# Reading an antibody interface with an ABM domain-containing protein

The target is a bacterial ABM domain-containing protein.

Target sequence: MIYVIATIELEPGSREQFLAAFHALVPLVHAEQGCLEYGPAIDVATGLGPQLPLRSNVVTVMEKWESIEALKTHLIAPHMDEYRTKVSDIVLGMQLQVVEPA

Starting antibody Fv, numbered sequentially along each chain: VH: QVQLVQSGAEVQKPGASVKVSCKASGYTFTDRSMNWVRQATGQGLEWMGWMNPYSGYTGYAQKFQGRVTLTRNTSISTAYMELTSLRSEDTAVYYCATDPGELFSFRFYIAYWGQGTLVTVSS VL: DIQLTQSPSSLSASVGDSVTITCRASQGVRHSLAWYQQRPGKVPEVLIYARSTLHSGVPSRFSGSGSGTDFTLTISSLQPEDVATYYCQKFKDGVMTFGQGTRLEIK

Every structure and change in binding described here is a computational prediction, not a measurement.

## The VL loops and target Asp89

What happens when VL Val29Ile is paired with VL Lys92Asn?

Result: The variant is a better predicted binder and becomes the parent sequence. VL residue 29 still only grazes target Asp89, while VL residue 92 shifts its faint contact from target Asp89 to Thr85. Nearby, VL Arg30 gains a hydrogen bond to the backbone of target Pro12, and VL His31 adds bonds to target Ser88 and Asp89. The benefit may lie in how CDR-L1 settles against the target.

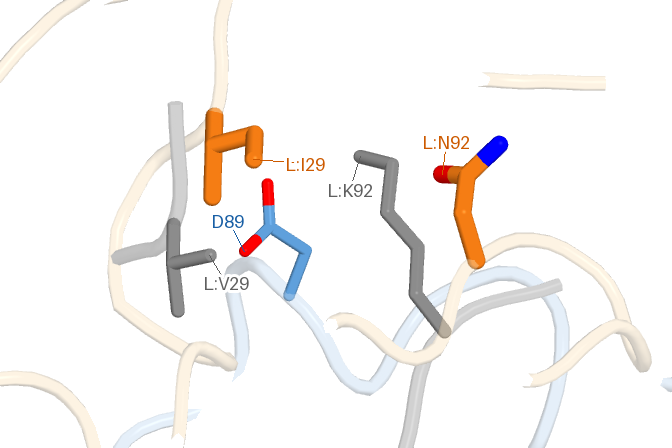
VL Lys92Asn and Val29Ile with target Asp89, showing old side chains in gray, new ones in orange and the target in blue. Dashes in these pictures mark polar contacts in a single prediction; the description keeps to bonds found in a majority of the models.

How does the complex respond to VL His31Phe and VL Phe91Pro?

Result: The pair is predicted to destabilize it greatly. In the parent sequence, VL His31 hydrogen-bonds to target Glu11 and the backbone of Ser88, Asp89 and Val91, while VL Phe91 rests on target Thr85. The variant cannot be placed reliably on the target, so there are no new contacts to explain the loss.

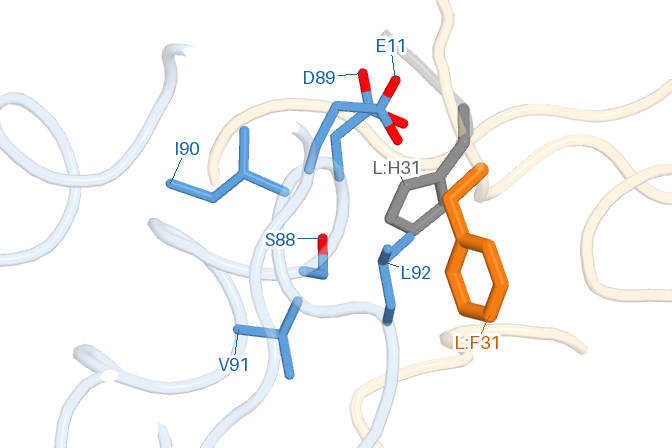
VL His31Phe with target Glu11 and Ser88 through Leu92.

## The VH loops and their VL neighbors

What do the larger rings of VH Ser55His, VH Phe104Trp and VL His31Trp do?

Result: This variant is expected to be a weaker binder and is set aside. VH His55 hydrogen-bonds to target Asp81, but VH residue 104 leaves target Leu75, Ile76 and Arg84 for Met94. VL Trp31 loses most of the histidine's contacts. The added bulk may fit poorly, though no single substitution can be blamed.

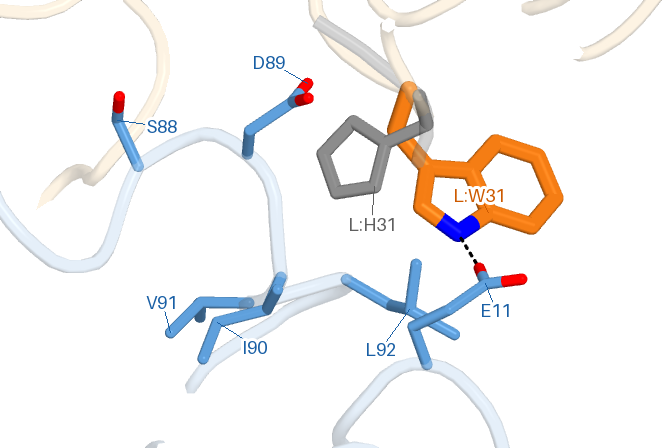
VL His31Trp with target Glu11 and Ser88 through Leu92.

What follows from VH Tyr54Ile, VH Ile110Pro and VL Leu33Phe?

Result: Together they are predicted to stabilize the complex, and all enter the parent sequence. VH Ile54 lies against target Ile76 as the tyrosine did, a natural hydrophobic pairing. The other two positions make no lasting target contact. A hydrogen bond to the backbone of target Ser88 passes from VL His31 to VL Ser32, and the histidine leaves target Ile90. These contacts do not clearly explain the gain.

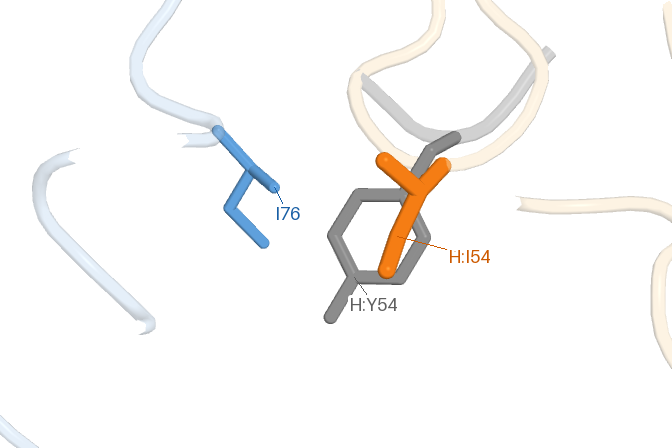
VH Tyr54Ile with target Ile76.

Does it matter if tyrosines arrive through VH Phe106Tyr and VL His31Tyr?

Result: Predicted binding is about the same, so the parent sequence stays. VH Tyr106 keeps the phenylalanine's contacts with target Tyr83, Arg84, Val87, Val91 and Met94, and adds a hydrogen bond to Tyr83. VL Tyr31 loses target Glu11 but retains its backbone bonds to Asp89. Both substitutions may be tolerated, or their effects may cancel.

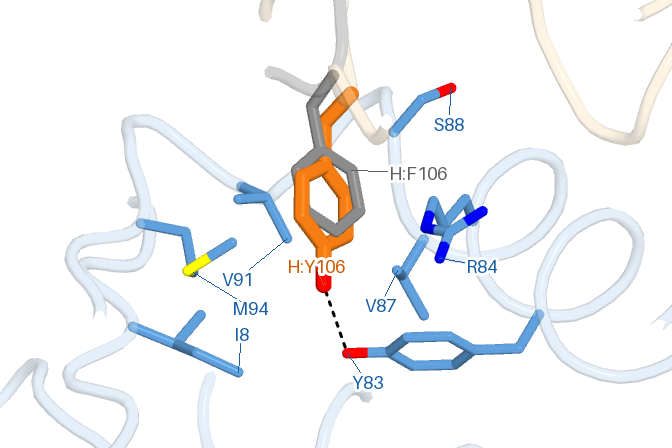
VH Phe106Tyr with target residues including Tyr83, Arg84, Val87, Val91 and Met94.

How about VH Ser55Leu with VH Phe106Met?

Result: The variant is a poorer predicted binder and is not kept. VH Leu55 touches target Pro78 but cannot supply the serine's hydrogen bond to Asp81. VH Met106 occupies the same largely hydrophobic patch without reaching target Met94. Losing either the hydroxyl or the broad aromatic face could account for the decline.

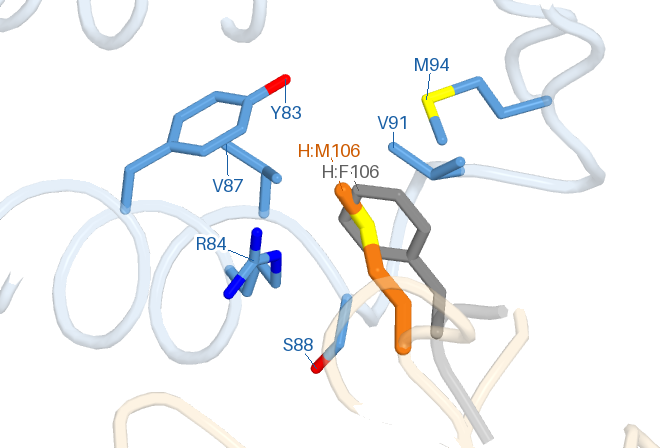
VH Phe106Met with target Tyr83, Arg84, Val87, Ser88, Val91 and Met94.

## Around target Arg84, Thr85 and Ser88

Where do VH Ser55Ala, VH Leu103Asn and VL Ser32Ile lead?

Result: The variant is expected to be a much weaker binder. VH residue 55 loses its hydrogen bond to target Asp81, and VL residue 32 trades its bonds to target Ser88 and Asp89 for simple packing. VH residue 103 only brushes target Arg84 either way, while VH Phe108 loses its hold on that arginine. Nonpolar replacements for the serines plausibly leave polar target groups without partners.

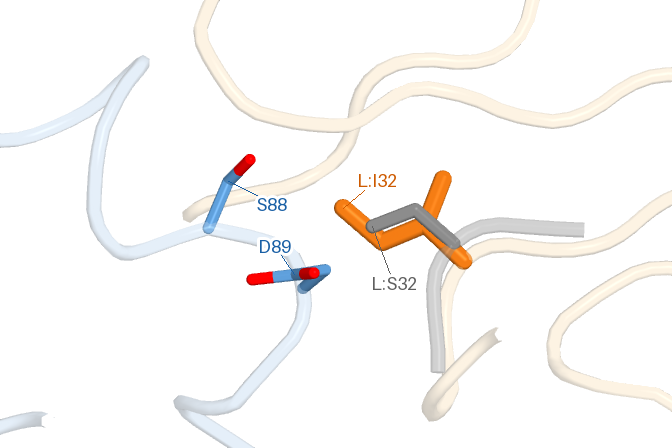
VL Ser32Ile with target Ser88 and Asp89.

What is the effect of VH Phe108Leu plus VL Asp93Thr?

Result: A far poorer predicted binder emerges. VH Phe108 spreads across target Arg84, Thr85 and Ser88, whereas leucine only skims Arg84 and Ser88. VL Thr93 gains a backbone hydrogen bond with target Thr85, which apparently cannot make up for the ring's coverage of this helical surface.

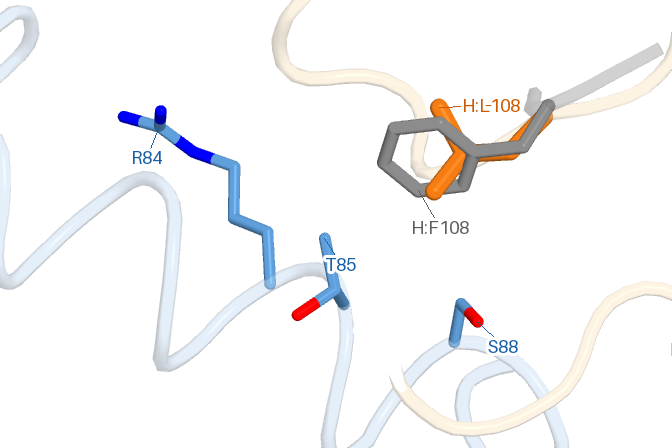
VH Phe108Leu with target Arg84, Thr85 and Ser88.

What if VL Ile29Val restores the original valine, alongside VL Gly94Pro?

Result: The substitutions are predicted to destabilize the complex and are dropped. VL residue 29 remains at the fringe of target Asp89, and VL residue 94 loses its slight contact with target Thr85. VH Tyr57 leaves target Asp81, yet VL Lys90 gains a salt bridge to target Asp89 and VL Asp93 a hydrogen bond to target Thr85. The contacts leave this outcome unexplained.

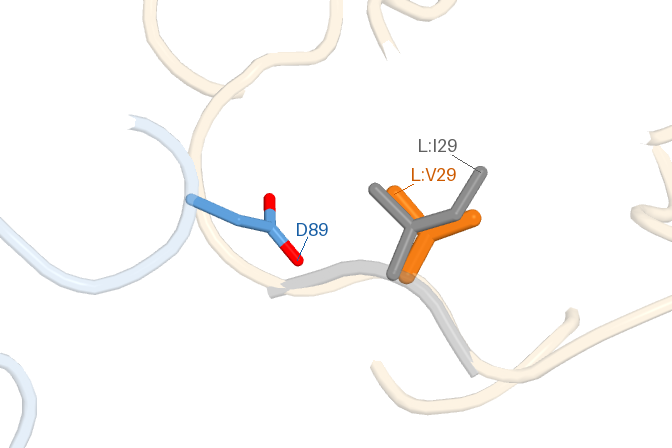
VL Ile29Val with target Asp89.

## Loop positions behind the contact surface, and VL His31

How do VH Ser33Gly and VH Gly101Ser fare?

Result: This variant is expected to be a stronger binder and becomes the parent sequence. Neither position touches the target consistently, before or after. However, VL Ser32 now nestles against target Asp89, and VL Gly94 forms a backbone hydrogen bond with target Thr85. Adding or removing glycine alters backbone freedom, so an indirect effect on loop shape is plausible.

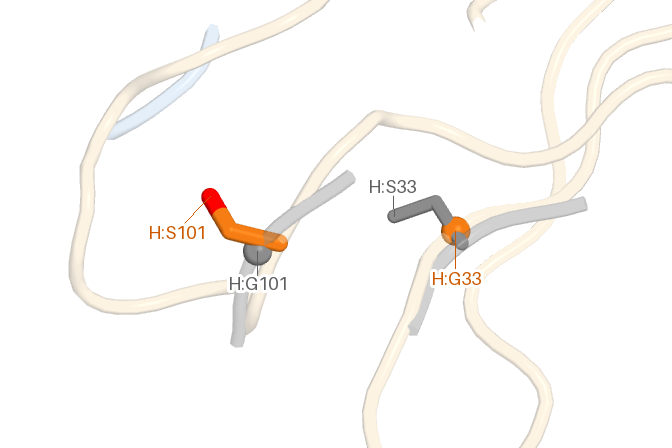
VH Ser33Gly and Gly101Ser, with no target residue near enough to be drawn.

What comes of VH Arg107Leu with VL His31Asn?

Result: Expected binding is essentially unchanged, and the parent sequence stands. VH residue 107 has no persistent target contact in either form. VL Asn31 gives up target Glu11 but keeps its backbone bonds to Asp89 and its contact with Leu92, suggesting that the Glu11 bond is dispensable.

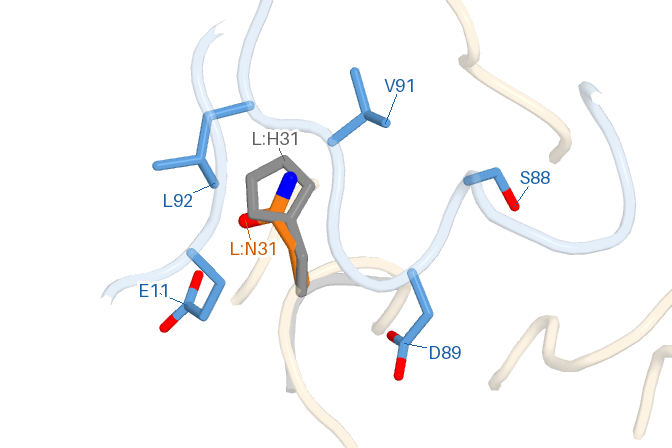
VL His31Asn with target Glu11, Ser88, Asp89, Val91 and Leu92.

And if VL His31Asn comes with VH Ala111Gly and VL Met96Leu instead?

Result: The variant is a comparable predicted binder and is not adopted. VH residue 111 and VL residue 96 make no steady contact with the target. VL Asn31 again loses target Glu11 and holds Asp89 and Leu92, now also bonding to the backbone of Val91. Asparagine thus appears tolerated in both settings.

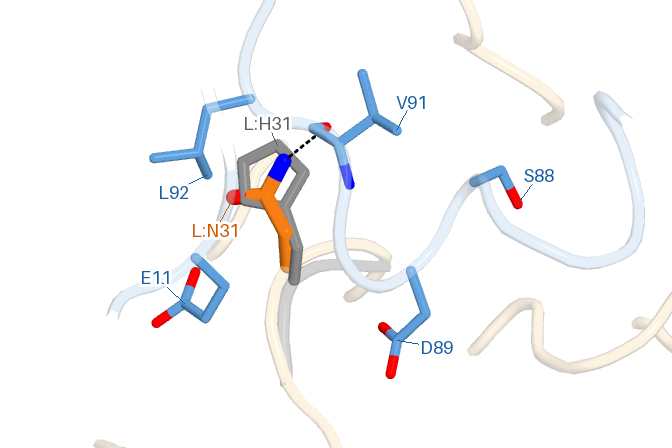
VL His31Asn in this variant, with target Glu11, Ser88, Asp89, Val91 and Leu92.

## Across the interface, from CDR-H2 to CDR-L1

What happens when VH Tyr57Leu and VH Phe106Ile exchange rings for branched side chains?

Result: The complex is predicted to be strongly destabilized. VH Tyr57 lies across target Pro78, Asp81 and Glu82, which leucine scarcely reaches. VH Ile106 contacts target Arg84, Ser88 and Val91 but loses Tyr83, Val87 and Met94. Both sites seem to need the reach of a ring, although their contributions cannot be separated.

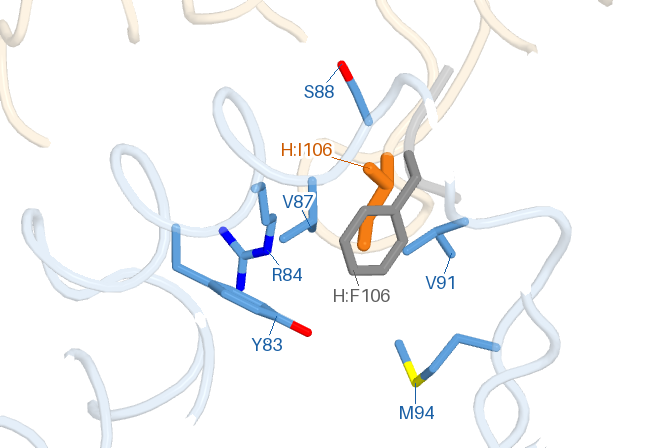
VH Phe106Ile with target Tyr83, Arg84, Val87, Ser88, Val91 and Met94.

How does VH Ser55Trp behave together with VL Ile29Val?

Result: They give a poorer predicted binder, leaving the parent sequence in place. VH Trp55 meets target Pro78 and bonds to the backbone of Ile76, but the bond to Asp81 disappears. Neighboring VH Asn52 and Tyr57 lose some packing, perhaps through crowding. VL Val29 still grazes target Asp89 and may share responsibility.

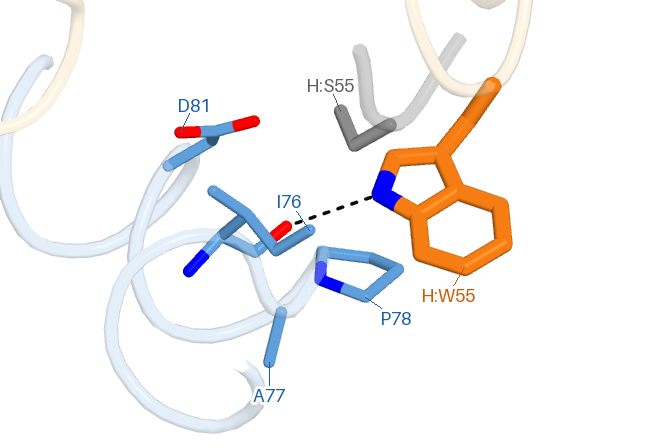
VH Ser55Trp with target Ile76, Ala77, Pro78 and Asp81.

What do VL His31Arg, VL Phe33Leu and VL Met96Arg bring?

Result: The variant is expected to be a weaker binder and is set aside. VL Arg31 keeps the backbone bonds to target Asp89 but, despite its charge, forms no salt bridge with Glu11. VL residues 33 and 96 still lack steady target contacts. VL Arg30 and Ser32 gain contacts, while VH Phe108 and VL Gly94 lose target Thr85 and VH Tyr57 loses target Pro78, hinting at a wider shift in fit.

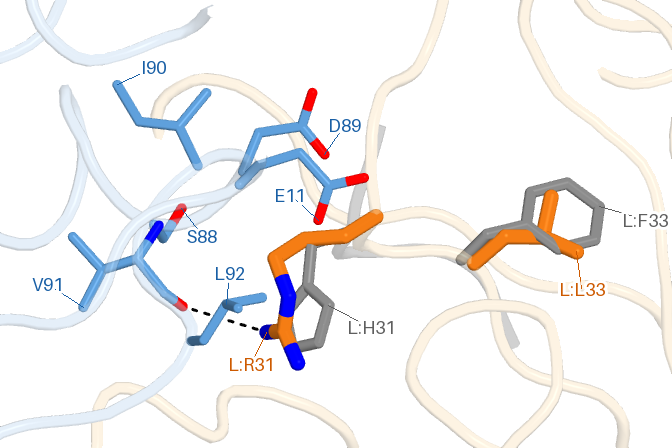
VL His31Arg and Phe33Leu with target Glu11 and Ser88 through Leu92.

## The whole interface

The best design carries VH Ser33Gly, Tyr54Ile, Gly101Ser and Ile110Pro, with VL Val29Ile, Leu33Phe and Lys92Asn. It is a far better predicted binder than the starting antibody.

Its sequence: VH: QVQLVQSGAEVQKPGASVKVSCKASGYTFTDRGMNWVRQATGQGLEWMGWMNPISGYTGYAQKFQGRVTLTRNTSISTAYMELTSLRSEDTAVYYCATDPSELFSFRFYPAYWGQGTLVTVSS VL: DIQLTQSPSSLSASVGDSVTITCRASQGIRHSFAWYQQRPGKVPEVLIYARSTLHSGVPSRFSGSGSGTDFTLTISSLQPEDVATYYCQKFNDGVMTFGQGTRLEIK

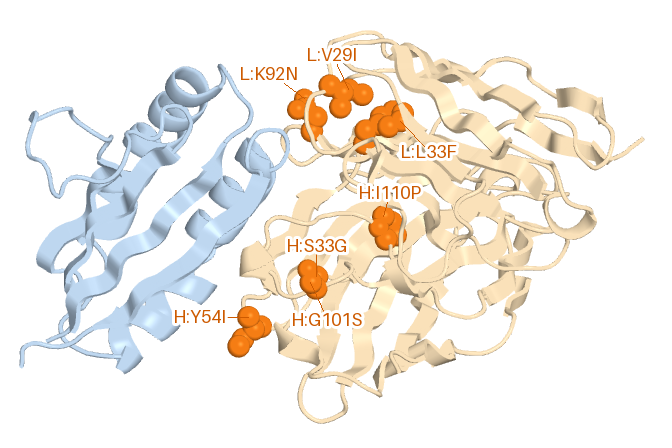
The final complex, with the target pale blue, the binder pale orange and side chains that differ from the start as orange spheres.

The predictions favor aromatic side chains against the target's helical surface: VH Tyr57 over target Pro78, Asp81 and Glu82, VH Phe108 over target Arg84, Thr85 and Ser88, and phenylalanine or tyrosine at VH 106 in the patch around target Tyr83, Val87 and Met94. They also favor small polar partners, with VH Asn52 and Ser55 bonding to target Asp81 and VL Ser32 to the backbone of target Ser88. The backbone of VL residues 30 to 32 grips target Asp89. Histidine, asparagine or tyrosine appears acceptable at VL 31, and VL Arg51 supplies a salt bridge to target Glu11.

Predicted binding falls in variants that replace those aromatic rings with aliphatic chains, exchange those serines for bulky or nonpolar residues, restore valine at VL 29, or put phenylalanine, tryptophan or arginine at VL 31. Because substitutions always come in groups, each preference is an inference. Overall, the predictions favor preserving the aromatic and hydrogen-bonding core while adjusting the loop residues around it, where most of the retained substitutions lie.